Our target was the UPF0102 protein NCTC11636_00787, from Actinomyces.

Its sequence: MTQTPSESEPRPPTRRETGSRGEDIAARYLVDRGWLILERNWRPGRGAGLRGELDIIALDPEPGPEHHEAGPAPRPGLVVVEVKTRTSLRAGAPAEAVDSLKLARLRALAGAWVAGSTVDHEGLRIDVVSVLLRPGQPAVLRHHRGVGQ

The starting nanobody: QVQLVESGGGMVQPGGSLRLSCAASGFTFHILYMSWVRRAPGKGPEWVSTILLEGGIISYADSVKGRFTISRDNAKNTLYLQMNSLKPEDTALYYCTAIGSRGGGTIKSYKLYWGQGTQVTVSS

The two are predicted to dock like this:
Amino acid sequence: MTQTPSESEPRPPTRRETGSRGEDIAARYLVDRGWLILERNWRPGRGAGLRGELDIIALDPEPGPEHHEAGPAPRPGLVVVEVKTRTSLRAGAPAEAVDSLKLARLRALAGAWVAGSTVDHEGLRIDVVSVLLRPGQPAVLRHHRGVGQ
Amino acid sequence: QVQLVESGGGMVQPGGSLRLSCAASGFTFHILYMSWVRRAPGKGPEWVSTILLEGGIISYADSVKGRFTISRDNAKNTLYLQMNSLKPEDTALYYCTAIGSRGGGTIKSYKLYWGQGTQVTVSS
């Protein structure tokens, strides 16, 4: 049962607090579906020449539909998950939209992470998880697989 | 040398039960994640269930919730999948998997391990 804030205590959450709550919800959603989260809020090292961060880097245990019945045992998909948290339904860009500049940045950051790691995976995918947080209402989550594909 | 060996598959009628086992050996590092994945004839792989060892978090695919139960015996390094109320759609080769992480070094290293699979056939 979700708790309604009392008039004596609550103040509006900051933008950082809202984003952190949205990311926590997204992470739990993925884990509940068998994903393994490898990193949260990952940034490349200083002097890497890249700016920004990856919200979630994870392994999806269910490979994409291109997998065929023949061949070796399946491998999980490496996925960068961008988490977008909103507090209203007002008109604007769809929650799942990631513009081409942001997508290019996410791909560059993902490449940097892959270069610094050894993980057994098949391919690299970018997903968006949108989380809508409204006072007194359950969170609404949507998972958009393979954006920019 | 890390090995995962599945057993317990077989033939059952619809509505029946089976318990799969996955014996793990040769692990000298931290196992983060163990799961069951299945591959039905003519289909791609499908995730079934996972246990995250830190925190004991358990998750299931919607198609098996309420019918399958994953568990692990840490003393025996064995993963189990109890399958009840089996349906013909559950017919598949069932794989045990594990993801481990090695400590030390400057490069993060995650290694995925798979068993050979054990066949489950549900038919009249």
């Amino acid at each position: 049962m979700t708790q309604t804030p009392s008039e004596s205590e609550p103040r509006p959450p900051t933008r950082r607090e809202t984003g952190s709550r949205g990311e926590d919800i997204a992470a739990r959603y993925l884990v509940d579906r068998g994903w393994l989260i490898l990193e949260r809020n990952w940034r490349p090292g200083r002097g890497a020449g890249l700016r920004g961060e990856l919200d979630i880097i994870a392994l999806d245990p269910e490979p994409g539909p291109e997998h065929h019945e023949a061949g070796p045992a399946p491998r999980p998909g490496l996925v960068v998950v961008e988490v977008k948290t909103r507090t209203s339904l007002r008109a604007g860009a769809p929650a799942e939209a990631v513009d081409s500049l942001k997508l290019a940045r996410l791909r560059a950051l993902a490449g940097a992470w892959v270069a610094g790691s050894t993980v057994d995976h098949e391919g690299l995918r970018i997903d968006v998880v949108s989380v809508l947080l409204r006072p007194g209402q359950p969170a609404v989550l949507r998972h958009h697989r393979g954006v920019g594909q | 040398q890390v090995q995962l060996v599945e057993s317990g598959g077989g033939m059952v009628q619809p509505g029946g039960s089976l318990r799969l086992s996955c014996a793990a050996s040769g692990f000298t590092f931290h196992i983060l994640y163990m799961s069951w994945v299945r591959r039905a004839p003519g289909k791609g792989p499908e995730w079934v269930s996972t246990i995250l060892l830190e925190g004991g978090i358990i998750s299931y695919a919607d198609s098996v919730k309420g019918r399958f139960t994953i568990s692990r015996d840490n003393a025996k390094n064995t993963l189990y999948l109890q399958m009840n109320s089996l349906k013909p759609e559950d017919t598949a080769l069932y794989y045990c998997t594990a993801i481990g992480s090695r400590g030390g070094g400057t490069i993060k290293s995650y290694k995925l391990y798979w068993g050979q699979g054990t066949q489950v056939t549900v038919s009249s």

Every structure and outcome here came from computation, with nothing measured at the bench.

The first mutant carried I107H, in the binder's CDR3, where Ile107 had no steady contact with the target. Honestly, I107H looked like an improvement in predicted binding, and it became the parent sequence. The new histidine only grazed target Gly116, and binder Ser109 lost a hydrogen bond to target Thr118, so these contacts did little to explain the gain.

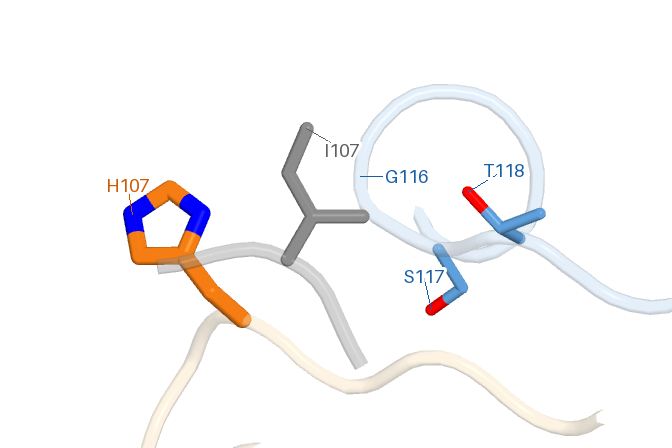
Here is I107H, with the old side chain in gray, the new one in orange, and target Gly116, Ser117 and Thr118 in blue. Throughout, dashed lines are the polar contacts of just the one model drawn; some don't hold up in repeat predictions, and the text doesn't count them.

Next came Y33H, in CDR1. Tyr33 had hydrogen-bonded to the backbone of target Gly34 and rested against both that glycine and Leu36. The computed verdict on binding: improved, so Y33H was carried forward. Histidine kept the hydrogen bond and the Leu36 contact, while binder Leu52 met target Val31 and binder Pro45 left target Pro63. Perhaps the smaller polar ring let this design settle a little differently.

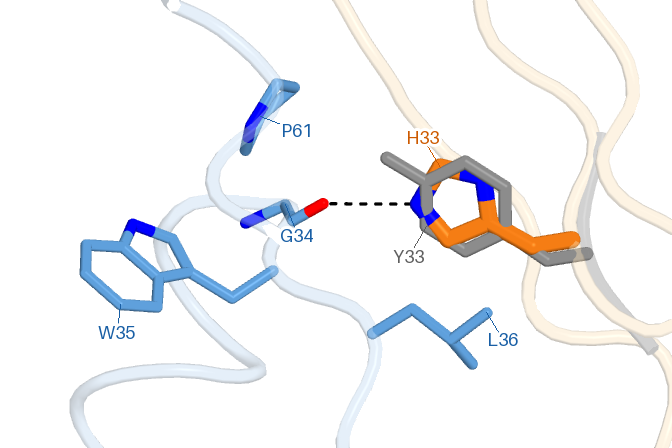
Y33H is shown with target Gly34, Trp35, Leu36 and Pro61.

Then H33I was paired with L112M. His33 had been touching target Gly34 and Leu36, and Leu112, in CDR3, lay against target Arg75, Pro76 and Asp120. This variant's predicted binding underperformed that of the parent sequence, which stayed in place. Isoleucine still reached Leu36, but its side chain could not hydrogen-bond to Gly34, and methionine retained only Pro76. Either loss could have mattered.

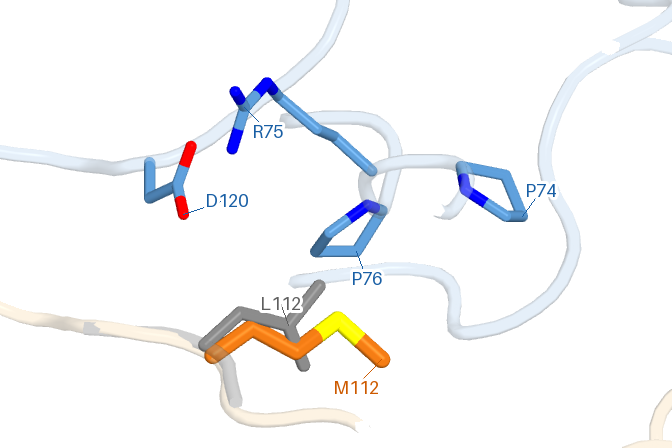
L112M appears beside target Pro74, Arg75, Pro76 and Asp120.

H107I put the original isoleucine back in CDR3. By now, His107 was modelled against target Gly116 and Ser117, with hydrogen bonds to the Gly116 backbone and to Thr118. The binder bearing H107I was predicted to stick about as well as the parent sequence, and histidine stayed. Isoleucine touched only Ser117, which suggested that those hydrogen bonds added little net benefit here, despite histidine's earlier gain. Polar groups must give up water to pair with each other, so the trade can come out even.

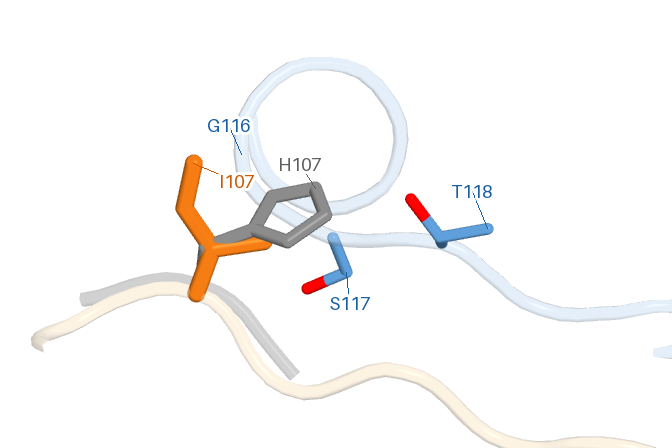
H107I is drawn with target Gly116, Ser117 and Thr118.

Another mutant combined H33Y with S109R. His33 had its contacts with target Gly34 and Leu36, while Ser109, in CDR3, just brushed target Thr118. Given this pair, the binder was expected to bind worse, and neither substitution was kept. Tyrosine made the same contacts as histidine, and arginine also just brushed Thr118, although binder His107 slipped off target Ser117. The result agreed with the earlier preference for His33, but the bulky, charged arginine could also have contributed.

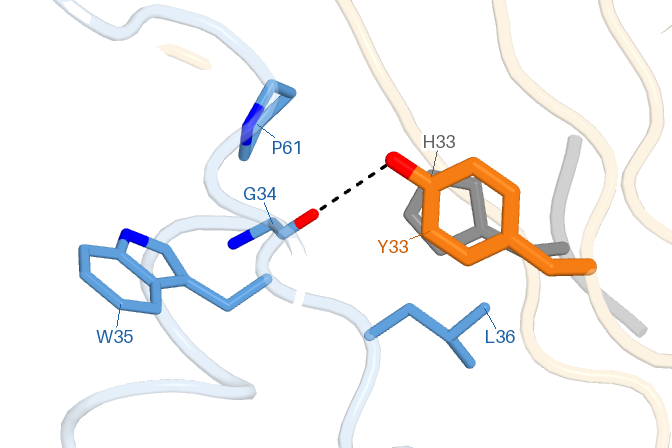
This view shows H33Y near target Gly34, Trp35, Leu36 and Pro61.

What about H33I alone, replacing the histidine that bonded to target Gly34 and leaned on Leu36? For H33I, binding was predicted to fall sharply, and the parent sequence stood. The mutant could not be placed reliably on the target, leaving no new contacts to read. A branched, purely nonpolar side chain probably suited this spot beside the target backbone poorly. Why the damage had been milder alongside L112M remained unclear.

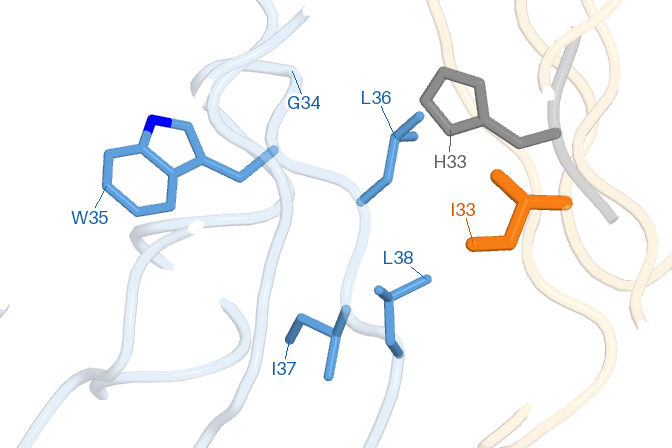
H33I is shown along the target stretch from Gly34 to Leu38.

Four substitutions then arrived together: L53V in CDR2, and I99L, H107I and S109N in CDR3. Leu53 had no steady partner, Ile99 lay on target Leu36, His107 engaged target Gly116 through Thr118, and Ser109 skimmed Thr118. Honestly, the prediction looked like a big step backward, and the set was dropped. No trustworthy arrangement of the complex emerged. Since H107I alone had made little difference, suspicion fell on the other three or on the combination.

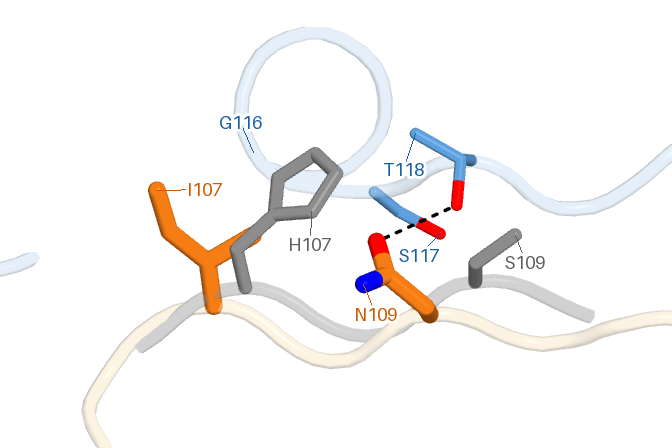
H107I and S109N appear with target Gly116, Ser117 and Thr118.

K108N changed a CDR3 lysine whose backbone hydrogen-bonded to the backbone of target Thr118. The verdict on predicted binding: worsened, so lysine stayed. Asparagine lacked that bond and made only glancing contact with target Glu39, Gly116 and Ser117. Binder His107 also let go of Gly116, and binder Leu52 of target Val31, although the framework gained contacts with target Ala73 and Arg75. Lysine had formed a salt bridge with Glu39 in the starting design, so its charge may have helped position the loop for backbone pairing.

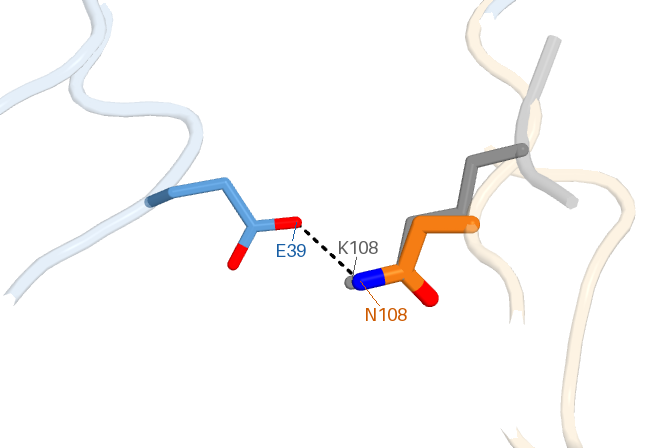
K108N is drawn beside target Glu39.

Then came I57M with Y110F. Ile57, in CDR2, touched target Val31. Tyr110, in CDR3, nestled among target Leu38, Trp113 and Val119, and its backbone paired with those of target Thr118 and Asp120. In predicted binding, this variant fell far short of the parent sequence and was discarded. With no dependable complex to inspect, the cause stayed open: the missing tyrosine hydroxyl, the more flexible methionine, or both.

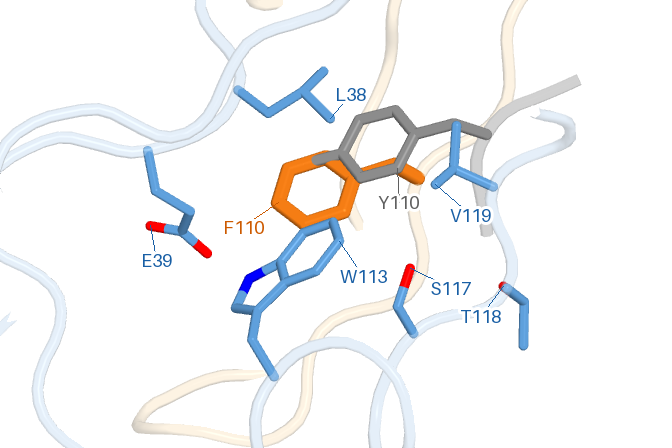
Y110F is shown among target residues including Leu38, Glu39, Trp113 and Val119.

I57Q and S59H both fell in CDR2, where Ile57 and Ser59 rested on Val31 and Asp32, respectively, in a target helix. The binder bearing them was predicted to stick far worse than the parent sequence, and they were not kept. Its position on the target was uncertain. Glutamine may have been a poor partner for the nonpolar valine, or histidine too large for the serine's place.

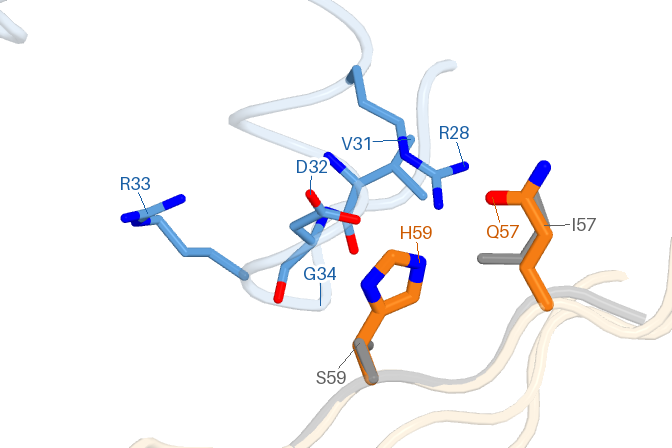
S59H and I57Q, overlaid on the earlier design's pose, appear with target Arg28 and Val31 through Gly34.

The following mutant carried H33F, I99L, Y110L and L112V. On the target, His33 had bonded to Gly34 and shared Leu36 with binder Ile99; Tyr110 had met Leu38, Trp113 and Val119; and Leu112 had met Arg75, Pro76 and Asp120. Given all four, the binder was expected to bind far worse, so the parent sequence remained. No convincing binding mode appeared. Every replacement was hydrophobic, which hinted that shape and polar groups mattered too, though no single substitution could be blamed.

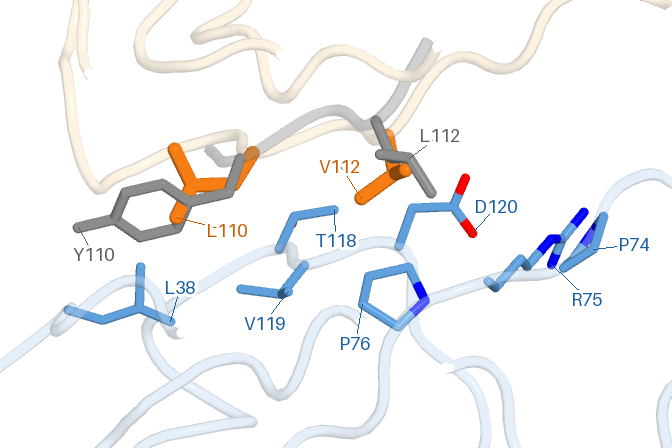
Y110L and L112V are drawn with target Leu38, Pro74 through Pro76, and Thr118 through Asp120.

L112F changed only the CDR3 leucine lying against target Arg75, Pro76 and Asp120. For L112F, binding was expected to rise, and this became the parent sequence. Phenylalanine kept the same three partners, even as binder Leu52 and His107 lost their packing against target Val31 and Gly116, respectively. A broad, flat ring plausibly covered the proline and its neighbors better than leucine had.

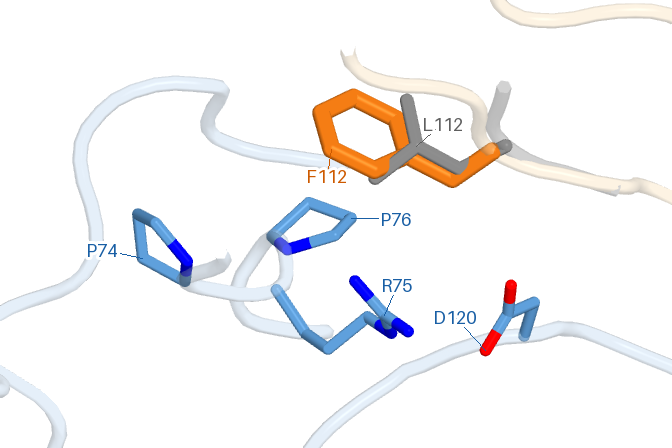
L112F is shown with target Pro74, Arg75, Pro76 and Asp120.

Nearby, Y110R replaced the tyrosine that sat on target Leu38 and Val119 and made backbone hydrogen bonds with Thr118 and Asp120. Honestly, this looked like a major setback for predicted binding, and tyrosine was retained. There was no reliable placement for the mutant. Arginine presumably brought a flexible, charged side chain to a nonpolar patch better served by the tyrosine ring.

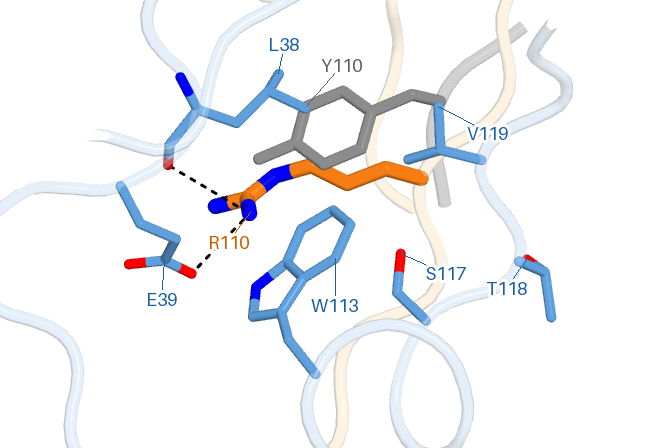
Y110R appears amid target residues including Leu38, Trp113, Thr118 and Val119.

H33Y then returned, accompanied by G55D in CDR2. His33 still contacted target Gly34 and Leu36, while Gly55 had no lasting partner. The computed binding verdict: improved, and both were carried forward. Tyrosine kept the histidine's contacts and added packing against Gly34; aspartate found no steady contact. In the framework, Arg39 gained a hydrogen bond to the backbone of target Pro72, and Tyr95 reached target Ala73, while binder Thr50 and Ile57 eased away from target Gly34 and Val31. Because histidine had beaten tyrosine earlier, Asp55 may have helped indirectly, or the preference may have shifted with Phe112 present.

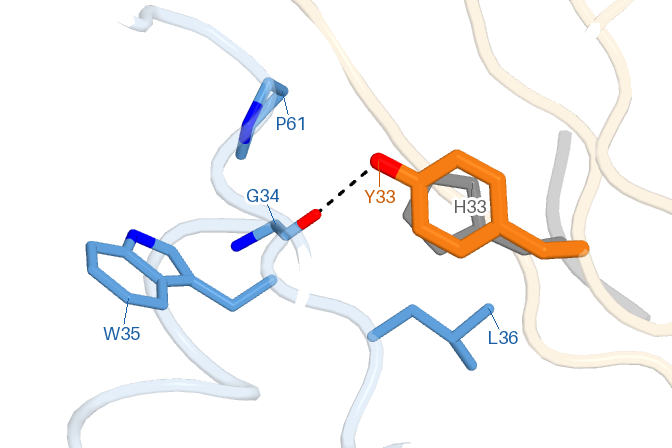
H33Y is drawn alongside target Gly34, Trp35, Leu36 and Pro61.

I99L was now tried alone, at the CDR3 isoleucine resting on target Leu36. The variant's modelled binding badly underperformed that of the parent sequence, so isoleucine stayed. Leucine touched target Leu59 instead, and binder Tyr33 lost its hydrogen bond to target Gly34, though binder Ile57 regained target Val31. Simply moving a side-chain branch apparently disturbed the fit against the target's strands. That could also have contributed to the two earlier losses involving I99L.

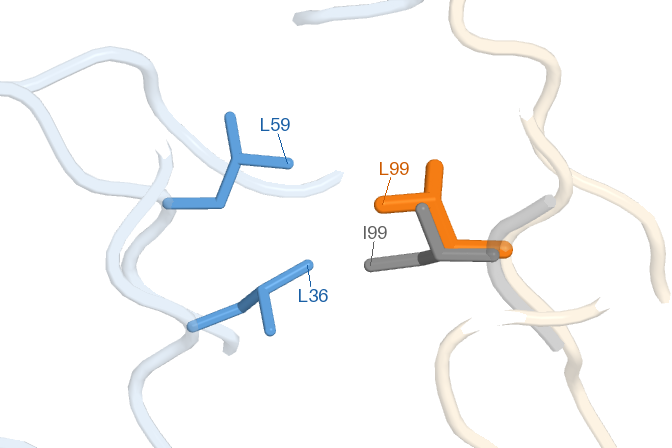
I99L is shown with target Leu36 and Leu59.

G103T and S109N both lay in CDR3, where Gly103 had no steady target contact and Ser109 only grazed target Thr118. The binder bearing them was predicted to stick about as well as the parent sequence, which was left unchanged. Threonine found no partner, and asparagine settled more fully against Thr118. That extra contact seemed either to be worth little or to be offset by the threonine.

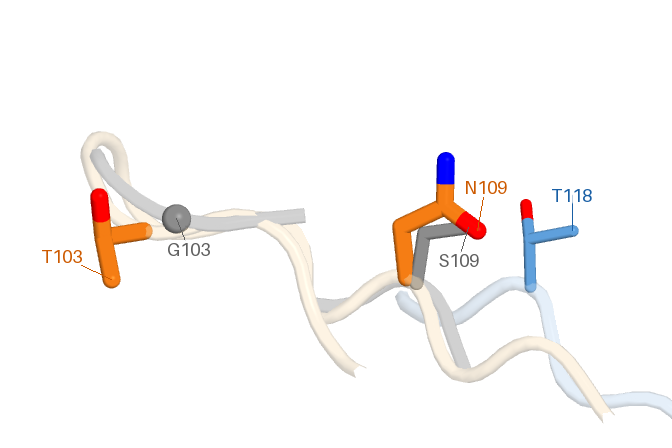
S109N and G103T appear with target Thr118.

Then Y33N, I57Y, S101L and S109N came together, spanning all three CDRs. Tyr33 had engaged target Gly34 and Leu36, Ile57 and Ser109 had lightly touched target Val31 and Thr118, and Ser101 had no steady partner. For this set, binding was expected to rise, and all four were kept. Tyr57 lay against Val31 and hydrogen-bonded to target Asp32, Asn109 pressed on Thr118, and Leu101 made no steady contact. Asn33 gave up the Gly34 bond and scarcely reached Leu36. Framework Tyr95 and Trp114 picked up target Pro74, while the recent contacts of binder Arg39 with target Pro72 and of Tyr95 with target Ala73 disappeared. Tyr57 was a plausible source of the gain, offering a ring to the valine and a polar group to the aspartate, but it was never tested alone.

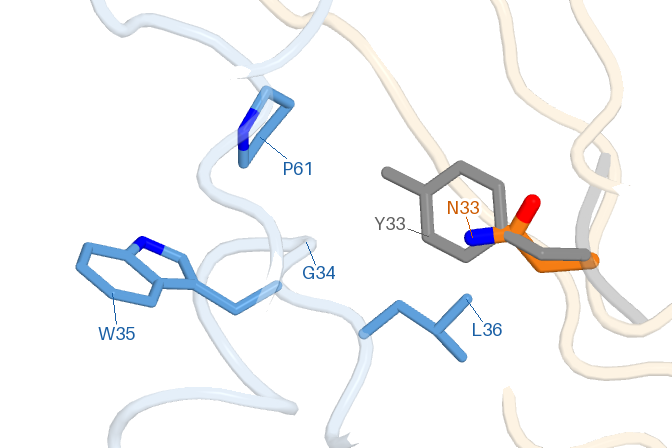
Y33N is drawn near target Gly34, Trp35, Leu36 and Pro61.

That mutant was the best overall, with a confidently modelled interface and far better predicted binding than the starting nanobody. Its net substitutions were Y33N, G55D, I57Y, S101L, I107H, S109N and L112F.

The final sequence: QVQLVESGGGMVQPGGSLRLSCAASGFTFHILNMSWVRRAPGKGPEWVSTILLEDGYISYADSVKGRFTISRDNAKNTLYLQMNSLKPEDTALYYCTAIGLRGGGTHKNYKFYWGQGTQVTVSS

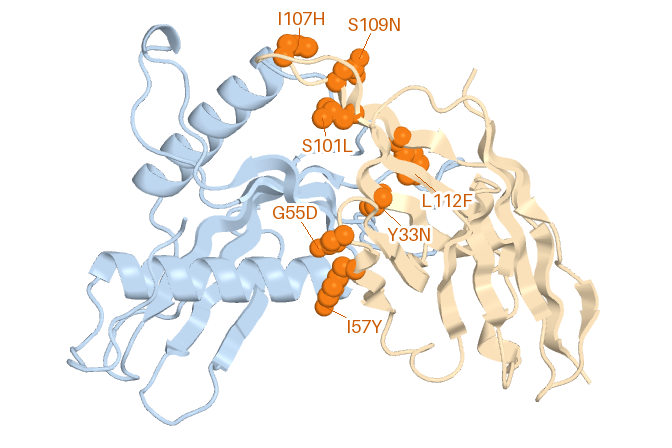
The whole final complex has the target in pale blue, the binder in pale orange, and the side chains that differ from the start as orange spheres.

So what did this target want? The predictions favored a closely fitted CDR3: isoleucine at 99 against target Leu36 and Leu59, tyrosine at 110 against target Leu38, Trp113 and Val119, and phenylalanine at 112 against target Pro74 through Pro76. Binder Lys108 and Tyr110 paired their backbones with the target loop bearing Thr118 and Asp120, while binder positions 107 and 109 seemed more forgiving. The framework, never varied, contributed too, with Trp47 near target Gly34 and Pro61, and Trp114 on target Pro74.

Elsewhere in the binder, the favored designs had a side chain capable of hydrogen bonding at 33, although the bond to target Gly34 itself proved dispensable. They kept a small serine at 59, and the best placed tyrosine at 57 against the target helix. The clearest things to avoid were isoleucine at 33, leucine at 99, asparagine at 108 and arginine at 110, each of which lowered predicted binding on its own.